# Side-chain replacements in a minibinder against a YkgJ family protein

The target is a YkgJ family cysteine cluster protein from Paraburkholderia, and the sequence shown may cover just one domain of it.

Target sequence: MATLTESEAQHDEQVVTRWRELESGKLARVIGIVNEQALSIKQRHHHRVNAVINSSGMTIYAKIEALWEAVDELGAVAKPHAACRKGCSHCCHTSVLMPEQEAALIGRRIGVKPRTVTGLTRRGDVAAGYGNPCPFLKGDACSIYSSRPLACRQQFNMDSDALLCELIGGPSKVPYLNLMDYQTALAMVTTSQRDCIGRDPSSGRPVPLTVTTAPAVGDIRQFFPKGRP

Starting minibinder, 87 residues: MNHNEEVKERLFEIAQKIEEIKEENPEIKNFSELLSLYKDELQELYDVFPSKEEKQDFKNLVNYVYFMVLVASGGDDEDIELFEFED

Computed backbone of the complex, before any changes:
Amino acid sequence: MATLTESEAQHDEQVVTRWRELESGKLARVIGIVNEQALSIKQRHHHRVNAVINSSGMTIYAKIEALWEAVDELGAVAKPHAACRKGCSHCCHTSVLMPEQEAALIGRRIGVKPRTVTGLTRRGDVAAGYGNPCPFLKGDACSIYSSRPLACRQQFNMDSDALLCELIGGPSKVPYLNLMDYQTALAMVTTSQRDCIGRDPSSGRPVPLTVTTAPAVGDIRQFFPKGRP
Amino acid sequence: MNHNEEVKERLFEIAQKIEEIKEENPEIKNFSELLSLYKDELQELYDVFPSKEEKQDFKNLVNYVYFMVLVASGGDDEDIELFEFED
Repeated sequence: MATLTESEAQHDEQVVTRWRELESGKLARVIGIVNEQALSIKQRHHHRVNAVINSSGMTIYAKIEALWEAVDELGAVAKPHAACRKGCSHCCHTSVLMPEQEAALIGRRIGVKPRTVTGLTRRGDVAAGYGNPCPFLKGDACSIYSSRPLACRQQFNMDSDALLCELIGGPSKVPYLNLMDYQTALAMVTTSQRDCIGRDPSSGRPVPLTVTTAPAVGDIRQFFPKGRP
Repeated sequence: MNHNEEVKERLFEIAQKIEEIKEENPEIKNFSELLSLYKDELQELYDVFPSKEEKQDFKNLVNYVYFMVLVASGGDDEDIELFEFED
């Protein structure tokens, strides 16, 4: 059980109060407005996302870029209802996790080869905070804005100000717009296959088998420790 | 029949159902309970794989998909445990 400083306790009280307001129905109302305004876009995206997932002719990079474009279109509808403003950079001090293929795409687009990451990096493994910003944060702006990972394209604070984005006493408590369809799609298109020797369940004999494997997941600081551009 | 393709399809069907529940209930923050609804089924899929290597690949895949679903939910719930299987 962590002990809070007086300043952290005051911030925590403000956060609790704000969440009471949001949970009283305010958050659902804002999300409902965005969903109503985005209805036709989401319907078209359902078909587009399925086509991207099932495409045999698209490269993995083209698939990821298609998902980025889809999320950006929804983001344009969400932005007028979000607290997010130019010059606000709190989210650039949080963990930014991505599959290795997304890091490879970013690296290709910005001319920087990502470092190798193994395994699955969790949010708790990242020493995020105001002392450890995203390597691409320059001043209050992202230096690779057009090449941001999906995680950065889906972050819209649906509150009225940046209170819940503040990293005081712990991680932010932001109510983000739910974009689960696109993250699930990203997960689907970034899996790989590996050949191995399995067993025929009926006979027990060895047979060739192709299994689906998960990519490595890393934080943007692990993939690009020196940043650029 | 392609066992790997069937398992992959079933896993992503589960992920989509969890996504639907979360979309309908935006106030829910404890997604570990949602995944636990499918614990027995996920364990059954895990048990079908005959080798340690295949079981590990499936475990990694489940945890990747689960992690990606939870990351998209936002919030500060960083204490969600990775899914554990019984051998």

The site centers on the target helix running from Met180 to Thr190. Around it lie strands bearing Leu97, Pro99, Arg194 and Leu209 to Thr213, and a basic patch at Arg122 and Arg123. The binder meets this surface mainly with its first and third helices and its C-terminal loop. All structures here are computed, and their effects on binding are estimates that no experiment has tested.

## 1. His3Tyr

This replacement is expected to leave affinity essentially unchanged. His3, early in the binder's first helix, has no persistent partner, whereas tyrosine reaches target Leu209. Binder Val69 meanwhile loses touch with target Met180, so the gain may be offset. His3 stays.

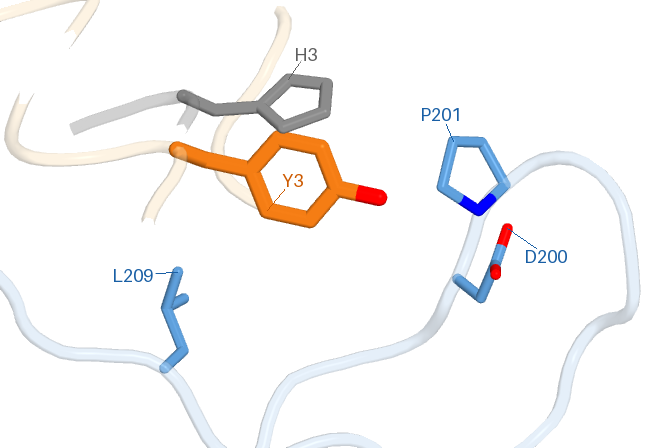
His3Tyr near target Asp200, Pro201 and Leu209, with the old side chain in gray, the new one in orange and target residues in blue. Here and below, any dashes link polar atoms that lie close in one sampled model; only those that persist from model to model count as bonds in the text.

## 2. Glu81Arg

No clear change in affinity is predicted. Both side chains at this position in the binder's terminal loop only graze target Arg122. Reversing a charge beside an arginine could be costly, but the approach is probably too glancing to matter. Glu81 is retained.

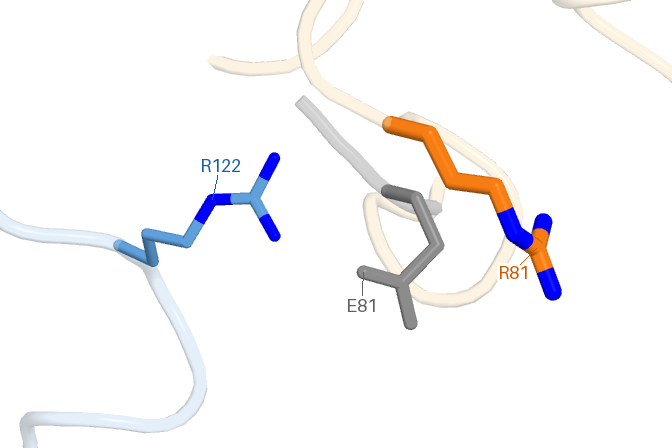
Glu81Arg beside target Arg122.

## 3. Asn60Gln

Affinity is expected to hold steady. Glutamine extends the amide by a methylene in the binder's third helix, yet, like asparagine, it only brushes target Ala214. The extra reach finds no new partner, and Asn60 remains.

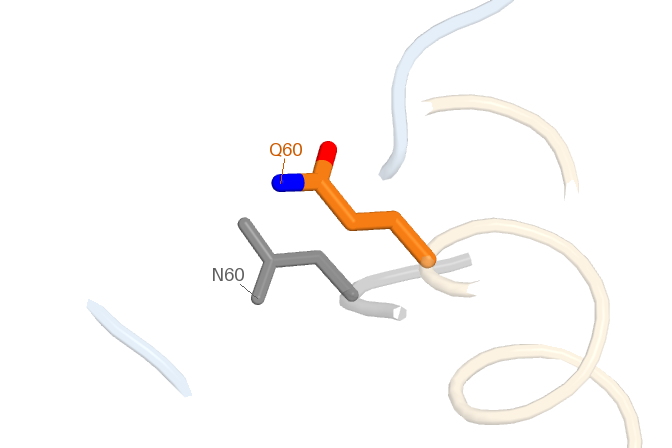
Asn60Gln, with no target residue close enough to be drawn.

## 4. Glu5Asp

The shorter acid is expected to make little difference to affinity. Neither residue maintains contact with the target from this spot in the first helix, which plausibly explains the indifference despite some shifted contacts elsewhere. The replacement is set aside.

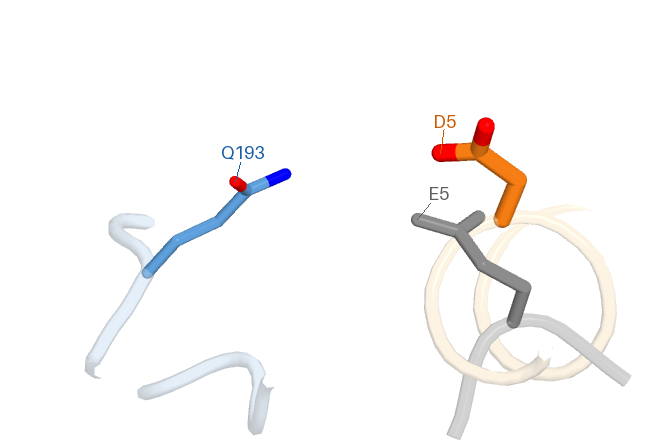
Glu5Asp near target Gln193.

## 5. Asn4Leu

This variant is expected to reduce affinity. Asn4, in the first helix, lies along target Thr210, Val211 and Thr212 and hydrogen bonds to the backbone of both threonines. Leucine has no polar side-chain atoms and touches Leu209 instead. An exposed strand backbone offers polar groups that an amide can satisfy, so losing those bonds is the likely cost. Asn4 is kept.

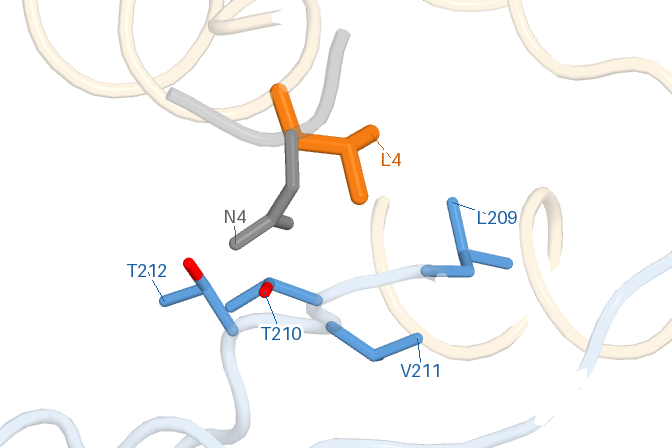
Asn4Leu alongside target Leu209, Thr210, Val211 and Thr212.

## 6. Tyr64His

Histidine here is expected to reduce affinity. Tyr64 projects from the third helix among target Pro99, Ala187, Thr191, Ala214, Pro215 and Val217, and hydrogen bonds to Thr190. Histidine preserves a bond to Thr190 and adds one to the Ala187 backbone, but no longer reaches Pro99, Thr191 or Val217. This suggests that extra hydrogen bonding cannot compensate for underfilling a largely nonpolar pocket. Tyr64 stays.

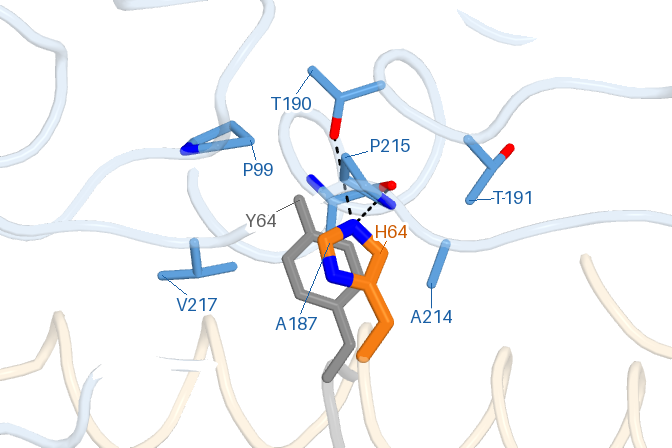
Tyr64His among target Pro99, Ala187, Thr190, Pro215 and Val217.

## 7. Ala72Asp

Predicted affinity is about the same. Ala72, late in the third helix, rests against target Met180 and Gln183. Aspartate gives up those contacts and only skims Gln154. The absence of a penalty hints that the alanine contacts contribute little, but aspartate offers no advantage and is dropped.

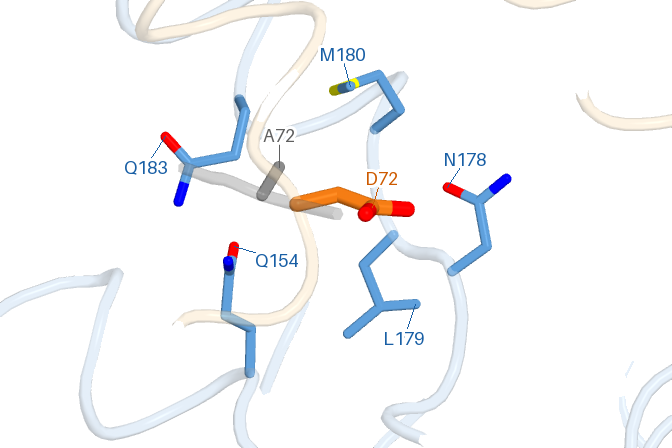
Ala72Asp near target Gln154, Met180 and Gln183.

## 8. Val71Asp

This replacement is expected to be neutral for affinity. Val71, in the third helix, sits at the fringe of target Arg123 and Gln154, and aspartate forms a salt bridge with Arg123. However, binder Glu78 loses its contact with that arginine, and pairing charges means partly stripping them of water. Either could cancel the benefit. Valine remains.

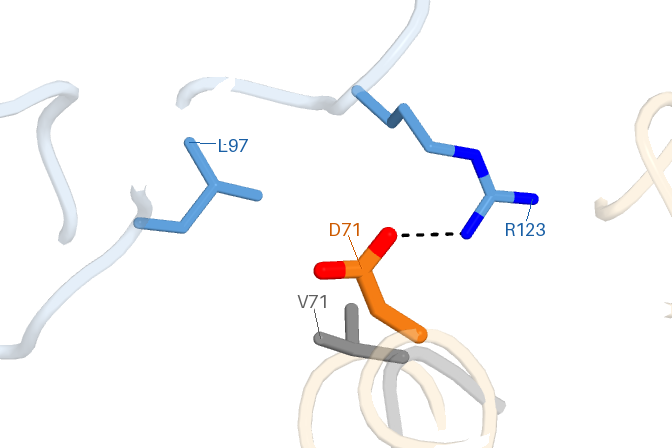
Val71Asp near target Leu97 and Arg123.

## 9. Val71Ile

Isoleucine is expected neither to enhance nor to reduce affinity appreciably. Where valine makes only marginal contact, the larger side chain reaches target Leu97, and its backbone hydrogen bonds to Arg123. Elsewhere, the salt bridge from binder Glu53 to target Arg194 disappears, perhaps balancing these gains. The replacement is not adopted.

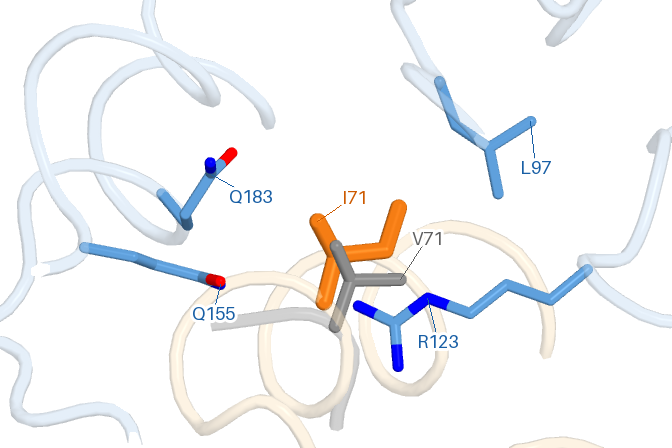
Val71Ile near target Leu97, Arg123 and Gln183.

## 10. Glu19Ile

This variant is expected to enhance affinity. Glu19, in the first helix, touches target Met180 and Asp181 and hydrogen bonds to the Asp181 backbone, but this brings like charges together. Isoleucine keeps the Met180 contact, and binder Phe31 now meets that methionine too. Relieving the repulsion while offering methionine a nonpolar neighbor probably outweighs the lost bond. Glu19Ile is carried forward in the best design so far.

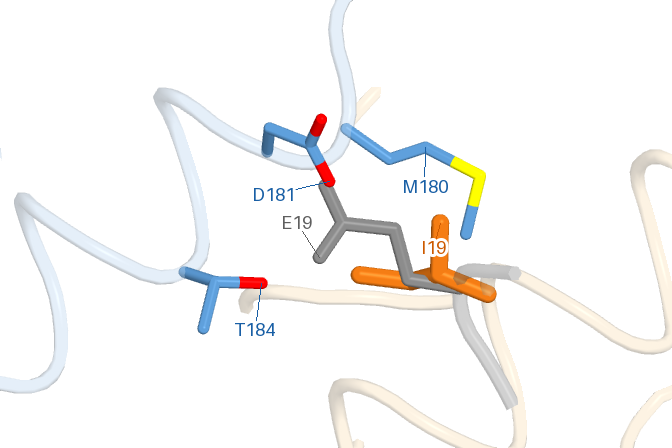
Glu19Ile facing target Met180, Asp181 and Thr184.

## 11. Glu54Pro

Relative to the Ile19 design, proline is expected to reduce affinity. Glu54, in the third helix, leans on target Leu209, while proline has no lasting partner. Proline also lacks the backbone NH used in helical hydrogen bonding, so local strain may add to the loss. Binder Lys8 gains bonds to the target backbone, apparently without compensating. Glu54 is retained.

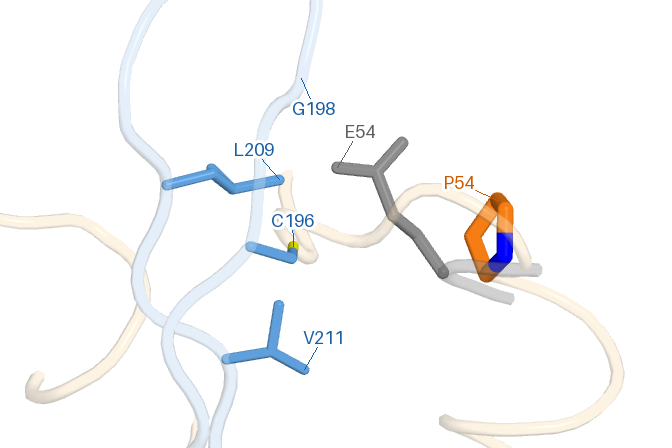
Glu54Pro near target Cys196, Leu209 and Val211.

## 12. Val71Asp

With Ile19 present, this replacement is again expected to leave affinity much as it was. Aspartate once more turns valine's faint contact with target Arg123 into a salt bridge, while binder Phe31 loses contact with target Met180. The repeated result suggests that this ion pair adds little on balance. Val71 stays.

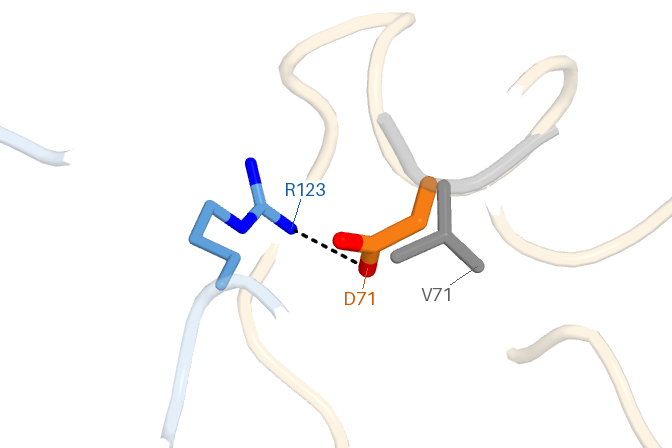
Val71Asp beside target Arg123.

## 13. Phe12Tyr

Adding a hydroxyl to this ring is expected to enhance affinity. Phe12, midway along the first helix, lies against target Thr184, Ala187 and Met188. Tyrosine keeps Thr184 and Met188, trades Ala187 for Ile53, and hydrogen bonds to Asn50. Binder Lys8 and Val65 also pick up contacts with Met188. The likely advantage is that the ring still covers nonpolar surface while its tip finds a polar partner. Tyr12 joins Ile19 in the best design so far.

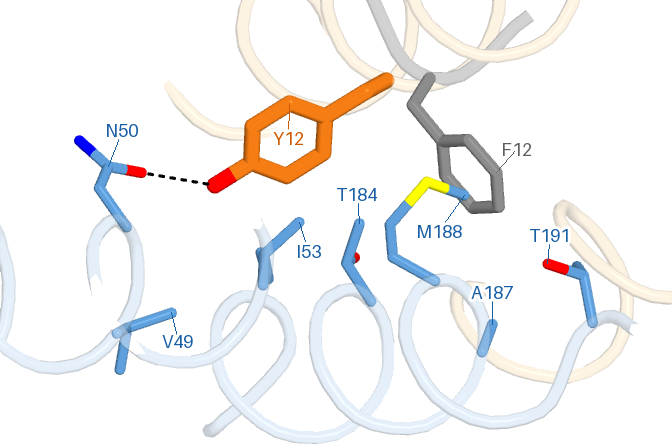
Phe12Tyr among target Asn50, Ile53, Thr184 and Met188.

## 14. Ala72Gly

Removing the methyl group is expected to enhance affinity. Alanine touches target Met180 and Gln183, whereas glycine uses its backbone to hydrogen bond to Gln154 and to the main chain of Leu179 and Met180. The backbone of binder Val71 also bonds to Gln154. Glycine often destabilizes helices, but near this helix's end its small size and flexibility may allow a closer approach. That would also fit aspartate's failure to help. Gly72 is carried forward with Tyr12 and Ile19.

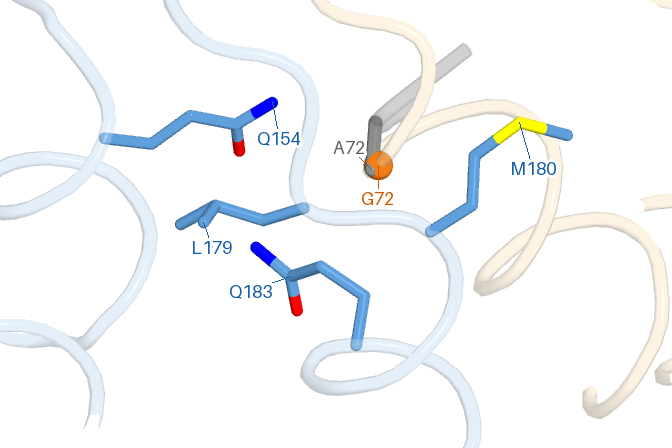
Ala72Gly next to target Gln154, Leu179, Met180 and Gln183.

## 15. Glu54Gln

Little change in affinity is expected. In the best design so far, Glu54 touches target Leu209 and Val211. Glutamine instead meets Cys196 and hydrogen bonds to the Ile197 backbone. The charge therefore seems dispensable, and proline's penalty more plausibly came from losing contact or disturbing the helix. Glu54 remains.

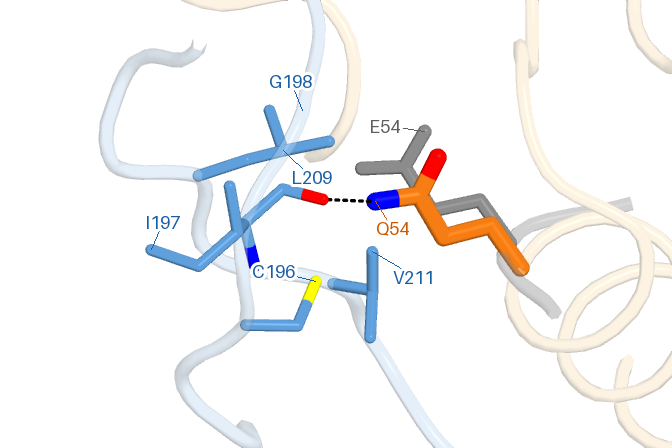
Glu54Gln near target Cys196, Ile197, Leu209 and Val211.

## 16. Glu78Leu

This variant is predicted to bind about as well as the best design so far. Glutamate and leucine both make only glancing contact with target Arg123 from the terminal loop, so the chemistry here probably matters little. The replacement is not kept.

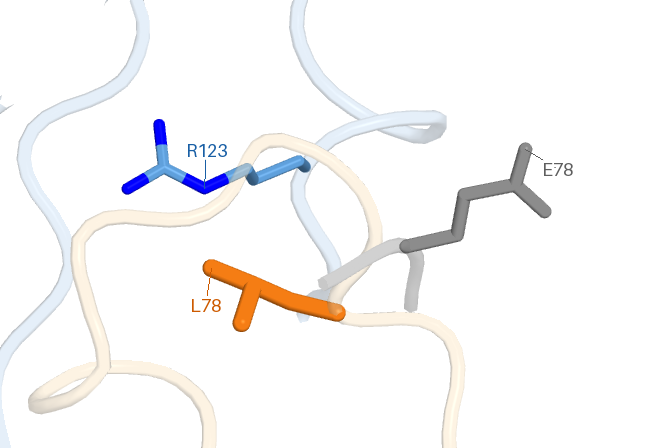
Glu78Leu near target Arg123, with the old binder overlaid on the new pose.

## The final design and what the target favors

The best design overall is Phe12Tyr/Glu19Ile/Ala72Gly. Together these replacements are expected to enhance affinity greatly over the start, and the interface is modeled with confidence.

Final sequence: MNHNEEVKERLYEIAQKIIEIKEENPEIKNFSELLSLYKDELQELYDVFPSKEEKQDFKNLVNYVYFMVLVGSGGDDEDIELFEFED

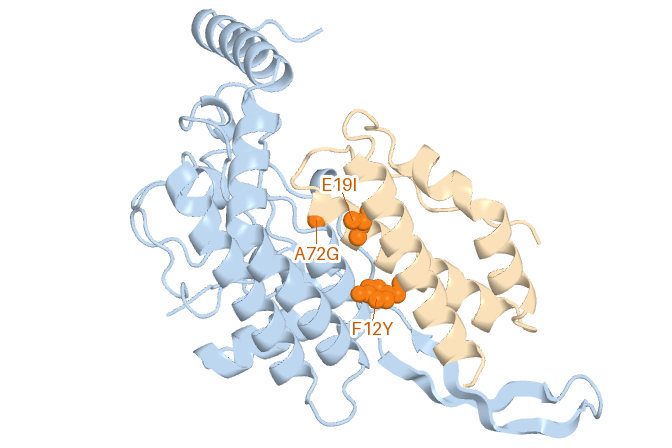
The final complex, with the target in pale blue, the binder in pale orange and side chains that differ from the start as orange spheres.

On the binder's first helix, the predictions favor an amide at position 4 for the backbone of target Thr210 and Thr212, a tyrosine at 12 that covers Met188 and reaches Asn50, and a nonpolar side chain at 19 against Met180. On the third helix, they favor a large aromatic at 64 to fill the pocket by Pro99 and Val217, and glycine at 72 for backbone bonding to Gln154, Leu179 and Met180.

Other binder residues support the modeled interface but were never varied. Lys8 bonds to target Met188 and Thr191, Phe67 and Met68 cover nonpolar surface around Leu97 and Leu186, and Glu53 and Asp57 pair with Arg194.

The predictions argue against leucine at binder position 4, an acid at 19 beside target Asp181, proline at 54 and a smaller, more polar ring at 64. The replacements tried at 3, 5, 60, 71, 78 and 81 bring no clear predicted gain, even when they add a contact or a salt bridge.